The target is an SCP2 domain-containing protein from Mortierellaceae.

Target sequence: MSNRPSAKAIAKLNASTLFPEIRKEITANPSLFAIHGFFIFNITKRGVPMTEWYLLFQGFDAPAVVSQKRPEIPKAKRDQDPIPVAILQIEDSDLLNFMSGGLTGARGIVSGKIKIAGAIELAEQLEQIFKKAKGPEKTLAYLEHKRGKSERARARL

Starting antibody Fv, with heavy (HC) and light (LC) chains each numbered sequentially: VH: QVQLVQSGAEVKKPGSSVKVSCKASGYIFFIYSISWVRQAPGQGLEYLGYIYIAFGTTNYNDKFKGRVTITADKSTSTAYMELSSLRSEDTAVYYCARADYGVDSDGFDVWGQGTMVTVSS VL: DVVMTQSPLSLPVTLGQPASISCRSSQSFDEDYPGDDFYWFQQRPGQSPRRLIYKISNRDSGVPDRFSGSGSGTDFTLKISRVEAEDVGVYYCMQDLQFPPTFGQGTKLEIK

Modelled complex:
Amino acid sequence: MSNRPSAKAIAKLNASTLFPEIRKEITANPSLFAIHGFFIFNITKRGVPMTEWYLLFQGFDAPAVVSQKRPEIPKAKRDQDPIPVAILQIEDSDLLNFMSGGLTGARGIVSGKIKIAGAIELAEQLEQIFKKAKGPEKTLAYLEHKRGKSERARARL
Amino acid sequence: QVQLVQSGAEVKKPGSSVKVSCKASGYIFFIYSISWVRQAPGQGLEYLGYIYIAFGTTNYNDKFKGRVTITADKSTSTAYMELSSLRSEDTAVYYCARADYGVDSDGFDVWGQGTMVTVSS
Amino acid sequence: DVVMTQSPLSLPVTLGQPASISCRSSQSFDEDYPGDDFYWFQQRPGQSPRRLIYKISNRDSGVPDRFSGSGSGTDFTLKISRVEAEDVGVYYCMQDLQFPPTFGQGTKLEIK
């Protein structure tokens, strides 16, 4: 990549507002997100990597991590499989549709809007858990709330 | 222990190609990048390019554009650097190095032992 | 490309005395960036480079506390408070702010 994105450019990404909200949901629903897996979201803009978000789920052994800083990956205990890992690459603009349910993981992969490496079944599992937590509905409500504020601000002109 | 082990020294004629391997162990290979750096005898360090292994995405220093190809094989945890149309100026030790790919990254933390490539007529 | 200029290029030092290596960048490092774009490497004779300092001032694991990095803007410094025999080698600064990453010319540290 020819230049690193600025902190200001990263702060404007949809990912920068959505992942903190997702973190709140995960923290509020520890039993629903009691899976074992490590997810890397590689966020692009016009094909250029901008940032990564890391989601680490350790069941009930430790709290989930949602962070832009890569966490230490837990070592597999004896006679246990290593933690499954999935990397998803998605455009920041497509992230909104994905989180709100307008773009499914399956359709994203077939259309090329989502590239995935590693444990595909883990990514499917997380998508289903997110649906059970009403994640798409909550994302839509969050986006509608933000749009309403913007429209009221403009109407005051 | 995190380790990068490179292929052995090579002697090449001008106009030929060389392919150096870099085998990773002790970490999850595909979630990192591998960079390639070279050092001519008695000289400093020069960056060639990288591969983001998960998706096979590469970027090359324009100095080597058209001559360098970086690849990886996830199943063997091995990265490769191929340099074509070799010249005597390409005589160098070639290193691979690991990096991650994030805003708060701290890459180049693990280096291979180096591979001497000698180009002579 | 960003040019990294080191000085001195040759640094003979008496054992136990301090050493200081400067690196100047042709482009300024912005405070708004996370600081993951400036490094110091040590290359002992016959060895591959070893990362000493990342993000301007963070020492790698196993690096003695006699090594310290500092700087901002275009000017960066590596200091060794008391040079030991094992510190012999070549020291490189590197930037990863703009692709491609570029290195300084190297500073050869020798014991007098």

All structures and binding effects here are model predictions rather than measurements, so experiments might show something different.

## Step 1: HC D104S, LC L97E

What happens when the starting design takes HC D104S and LC L97E?

It ranks better and becomes the template, the best design so far, on which further mutations are made. In CDR-H3, HC D104 rests against target K69, while the serine has no steady partner. In CDR-L3, the glutamate loses leucine's backbone hydrogen bond with target R4, but HC S105 gains a bond to that arginine. Neither mutation can be credited alone.

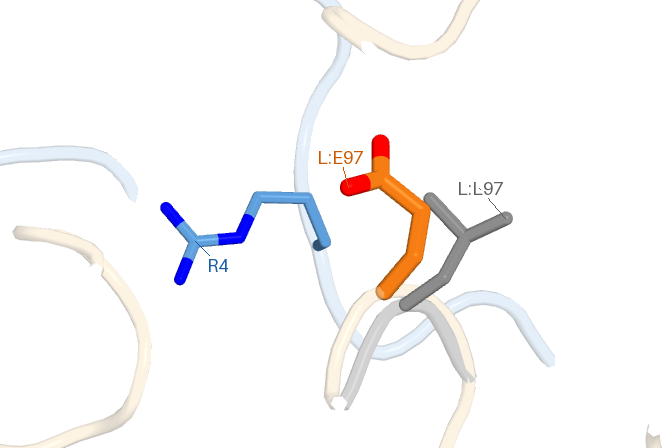
LC L97E beside target R4, with the old side chain gray, the new one orange and the target blue. Dashes in these pictures mark polar contacts in a single prediction; the text goes by what most predictions agree on, which may be fewer bonds.

## Step 2: HC F30N, LC E97I

How does the template respond to HC F30N with LC E97I?

Predicted affinity decreases sharply, and both mutations are dropped. HC F30 in CDR-H1 covers a nonpolar patch of target V85, I87, A117 and G118, whereas the small, polar asparagine only grazes I87. LC I97 stays marginal, and target R4 loses its bonds to HC S105 and LC D37. Uncovering the patch is a likely cost, though it is not tested separately.

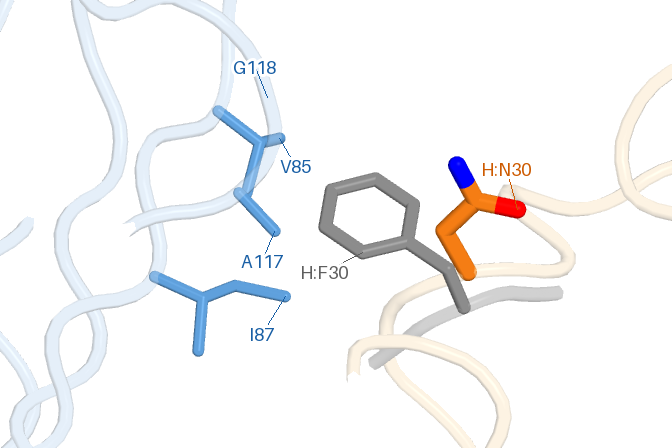
HC F30N with target V85, I87, A117 and G118.

## Step 3: HC V103D

What does a negative charge in CDR-H3, through HC V103D, do?

It brings a predicted loss, so valine stays. The backbone of HC V103 hydrogen-bonds to target R4, but the aspartate merely brushes target Q68. HC S105 also lets go of that arginine, while LC Y33 gains contact with target A7. The charge may shift the loop into a less favorable position.

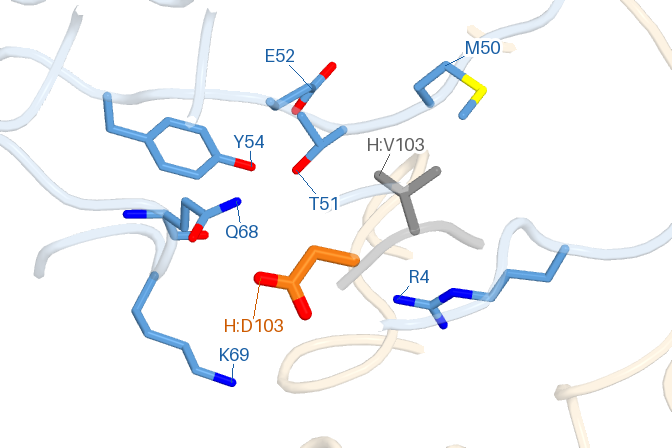
HC V103D among target R4, M50, T51, E52, Y54, Q68 and K69.

## Step 4: HC F55L

How does HC F55L, an aromatic-to-aliphatic swap in CDR-H2, fare?

The variant ranks far worse and is set aside. HC F55 lies against target strand residues I87, Q89, K115, I116 and A117. With leucine, the complex cannot be modelled reliably, so its contacts are unknown. Hydrophobicity alone seems insufficient, perhaps because a broad, flat ring covers these strands better.

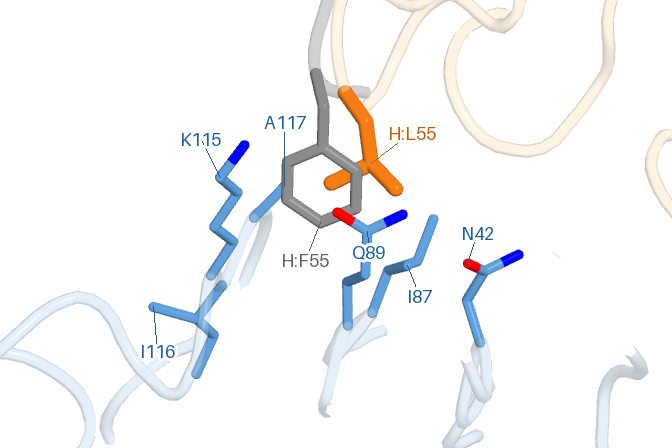
HC F55L with target N42, I87, Q89, K115, I116 and A117.

## Step 5: HC A54V, LC F29Y

What comes of enlarging two side chains with HC A54V and LC F29Y?

The result is a large predicted loss, and the template stands. HC A54 lightly touches target I87 and A117, while LC F29 has no lasting target contact. The variant's placement is too uncertain to interpret. Valine could crowd the area beside HC F55, or tyrosine could disturb CDR-L1, but the contacts do not settle this.

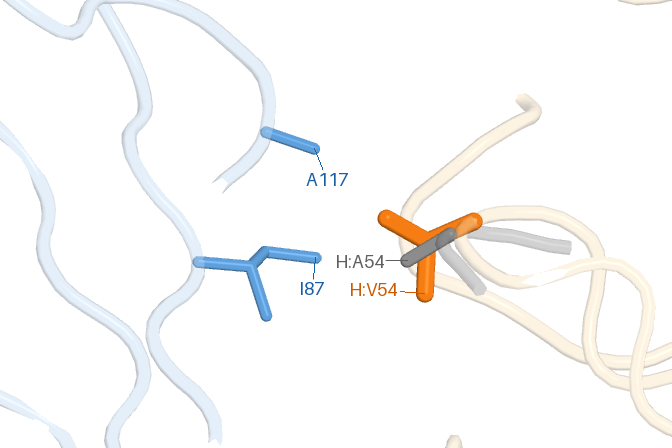
HC A54V near target I87 and A117.

## Step 6: HC F55H, LC D32H

Where does a pair of histidines, HC F55H and LC D32H, rank?

It ranks far worse than the template and is not kept. HC H55 hydrogen-bonds to target N42 and still meets Q89, but gives up phenylalanine's packing against I87 and K115 through A117. LC H32 loses aspartate's faint contact with target S6 and A7, and LC Y33 leaves target R4. The new polar bond probably cannot repay the lost packing, although either mutation may contribute.

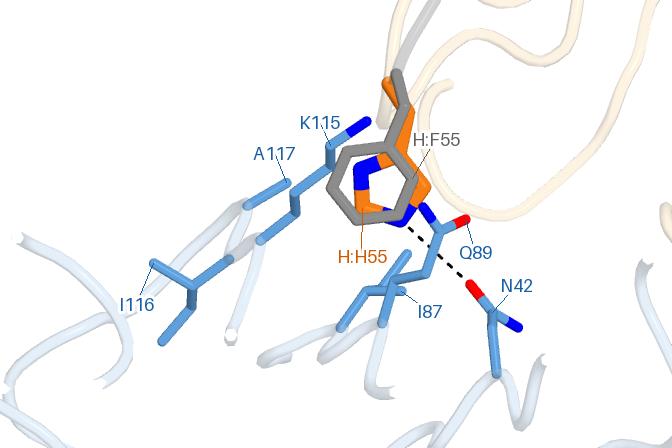
HC F55H with target N42, I87, Q89, K115, I116 and A117.

## Step 7: HC I31E

Which way does HC I31E in CDR-H1 move the prediction?

Predicted affinity decreases greatly, so isoleucine remains. HC I31 sits against target I40 and I87, with a backbone hydrogen bond to target R70. Glutamate keeps that bond, adds a salt bridge to the arginine and lies against target F38, I40 and V85. Stripping water from a carboxylate among such nonpolar neighbors likely costs more than the salt bridge returns.

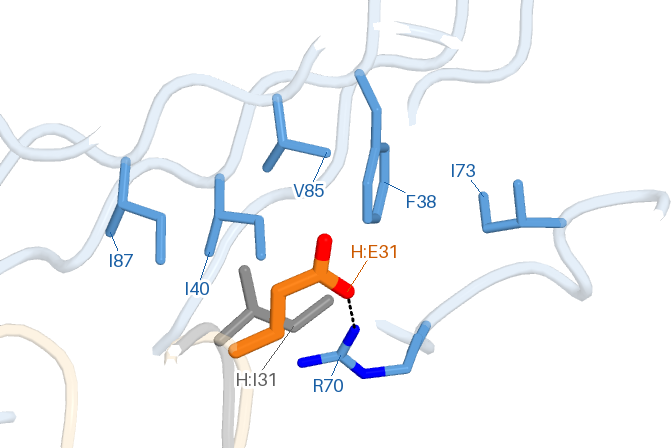
HC I31E among target F38, I40, R70, I73, V85 and I87.

## Step 8: HC F55Y

What is the effect of adding a hydroxyl with HC F55Y?

This is a predicted loss, though milder than with leucine, and phenylalanine is retained. Tyrosine preserves most of the ring's contacts and hydrogen-bonds to the backbone of target K115, but no longer meets I116. Elsewhere, HC V103 reaches target M50 and HC S105 releases target R4. Accommodating the hydroxyl may nudge the ring out of its preferred seat.

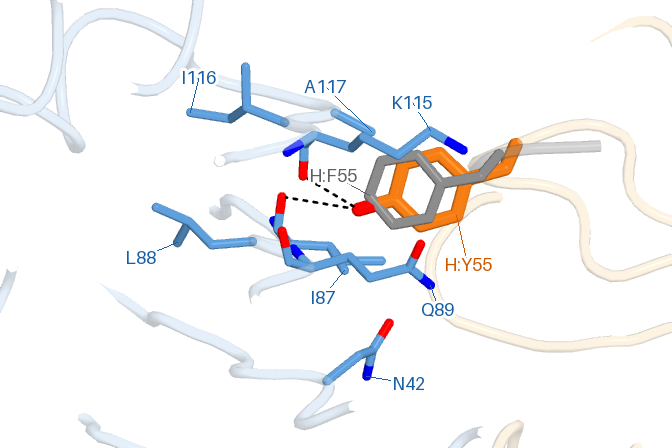
HC F55Y with target N42, I87, L88, Q89, K115, I116 and A117.

## Step 9: LC Y33L

How does LC Y33L in CDR-L1 compare with the template?

Predicted affinity is essentially unchanged, and the template keeps tyrosine. LC Y33 leans on target R4, and leucine does the same while also reaching target S6. An aliphatic side chain apparently serves about as well as a ring here.

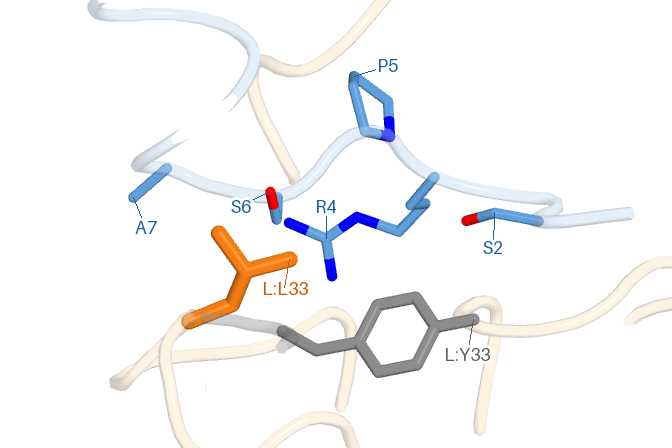
LC Y33L beside target S2, R4, P5, S6 and A7.

## Step 10: HC I28T, HC F30N

What follows when HC I28T and HC F30N make CDR-H1 more polar?

A large predicted loss follows, and neither is carried forward. In the template, HC I28 contacts target I73 and HC F30 covers the patch around target I87. The variant yields no trustworthy binding arrangement. Sharing HC F30N with step 2 makes the missing ring a suspect, but both steps include another mutation.

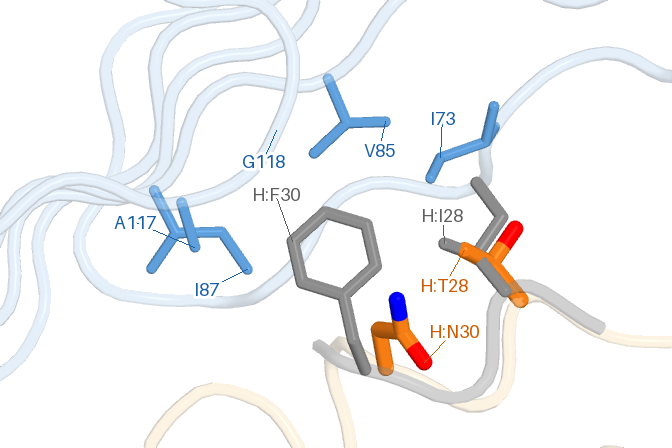
HC I28T and HC F30N with target I73, V85, I87, A117 and G118.

## Step 11: LC Q98H, LC F99L

How do the CDR-L3 mutations LC Q98H and LC F99L fare together?

They rank worse, leaving the template as it is. Both original residues skim target N3. Histidine forms a hydrogen bond to it, while leucine only grazes target M1 and S2, and the bond from HC S105 to target R4 disappears. These mixed changes do not clearly explain the result.

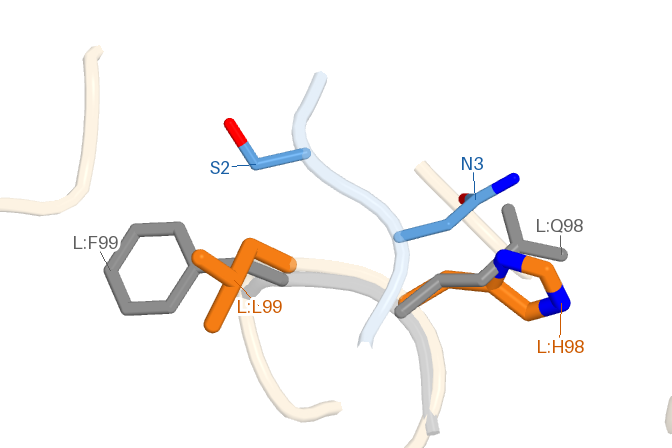
LC Q98H and LC F99L near target S2 and N3.

## Step 12: HC F30H, HC S105W

What does combining HC F30H with HC S105W produce?

It produces a steep decrease in predicted affinity, and both are discarded. Histidine makes only glancing contact with target I87 and G118, where phenylalanine covers the whole patch. Tryptophan replaces serine's hydrogen bond to target R4 with packing. A smaller, more polar ring plausibly suits the patch poorly, though the tryptophan may share the cost.

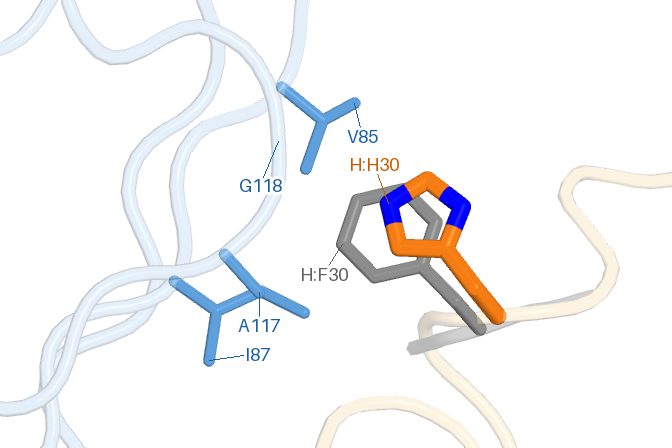
HC F30H with target V85, I87, A117 and G118.

## Step 13: LC D32N

What happens when LC D32N removes a charge from CDR-L1?

The variant ranks about level with the template and is not adopted. LC D32 scarcely reaches target S6 and A7, and asparagine has no steady partner. LC Y33 also loses its contact with target R4, which suggests that these interactions contribute little in this template.

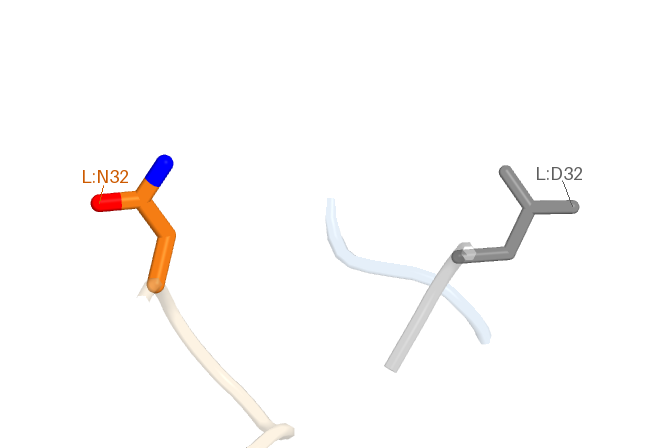
LC D32N, with the old binder laid onto the new pose and no target residue close enough to draw.

## Step 14: HC D100Y, LC E97L

How does the template respond to HC D100Y with LC E97L?

Predicted affinity increases, and this variant becomes the template. HC D100 has no stable target contact at this stage, whereas tyrosine both lies against target R70 and hydrogen-bonds to it, a natural pairing for arginine's flat, polar tip. LC L97 restores the backbone bond with target R4. LC D96 adds a salt bridge and backbone bond to R4, and LC Q98 bonds to target N3.

These additions appear to outweigh the lost links from HC I31 and HC Y32 to target R70, and from HC S105 to target R4. As in step 1, the effect of LC position 97 is not isolated.

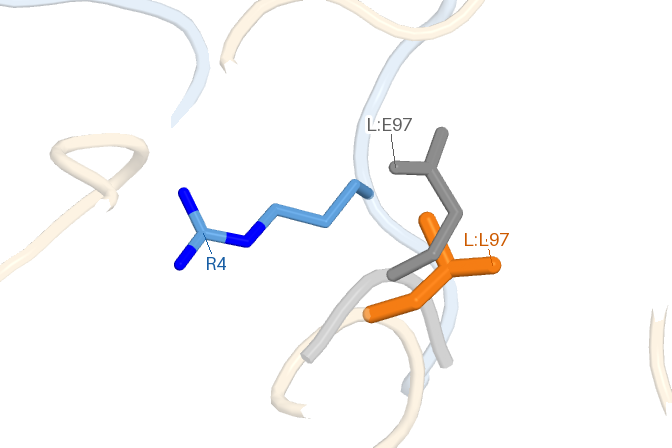
LC E97L beside target R4.

## Step 15: LC D37Y

What does trading a charge for a ring with LC D37Y do?

It gives a predicted gain and is carried into the template. LC D37 both presses against target R4 and forms a salt bridge with it, and tyrosine keeps only the packing. LC L97 loses its backbone bond to R4, but HC V103 now meets target P49 and T51, and LC P34 meets target A7. The benefit may come from better-seated loops, with LC D96 still balancing the arginine's charge.

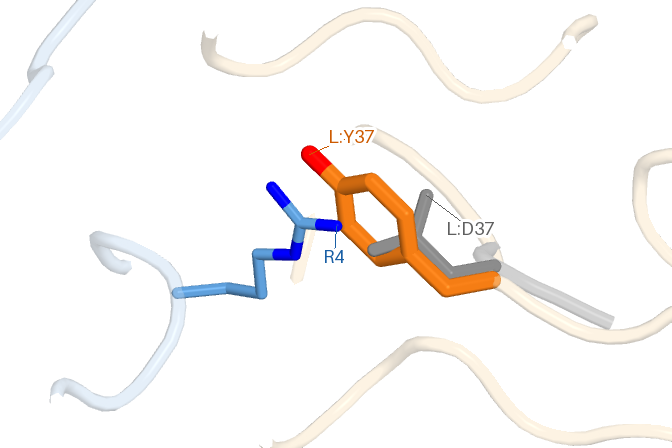
LC D37Y beside target R4.

## Overall ranking

Which design ranks highest?

The step 15 template does, ranking far better than the start, with a confidently predicted interface. It carries HC D100Y, HC D104S and LC D37Y, while LC position 97 is leucine again.

Its sequence: VH: QVQLVQSGAEVKKPGSSVKVSCKASGYIFFIYSISWVRQAPGQGLEYLGYIYIAFGTTNYNDKFKGRVTITADKSTSTAYMELSSLRSEDTAVYYCARAYYGVSSDGFDVWGQGTMVTVSS VL: DVVMTQSPLSLPVTLGQPASISCRSSQSFDEDYPGDYFYWFQQRPGQSPRRLIYKISNRDSGVPDRFSGSGSGTDFTLKISRVEAEDVGVYYCMQDLQFPPTFGQGTKLEIK

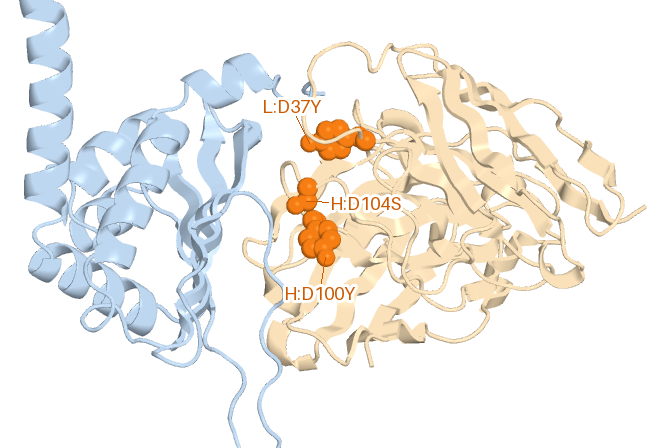
The whole final complex, with the target pale blue, the binder pale orange and side chains that differ from the start as orange spheres.

## The target's preferences

What does this target want from a binder?

The predictions favor nonpolar coverage of the strands around target I87. HC F55 does best as phenylalanine, ahead of tyrosine and well ahead of leucine. HC I31 is much better as isoleucine than as glutamate. Phenylalanine also seems preferred at HC position 30, although its replacements always come with another mutation.

Around the target's arginines, the favored design mixes tyrosines with polar and acidic partners. HC Y100, HC S104 and HC D106 engage target R70, while LC Y37, LC D96 and LC L97 surround target R4. HC V103 adds packing along target P49 to T51, and LC positions 32 and 33 tolerate asparagine and leucine, respectively.

The predictions argue against shrinking the phenylalanines at HC positions 30 and 55 or making them polar, and against acids at HC positions 31 and 103. On the target's nonpolar strands, they favor a close hydrophobic fit over an extra hydrogen bond or salt bridge.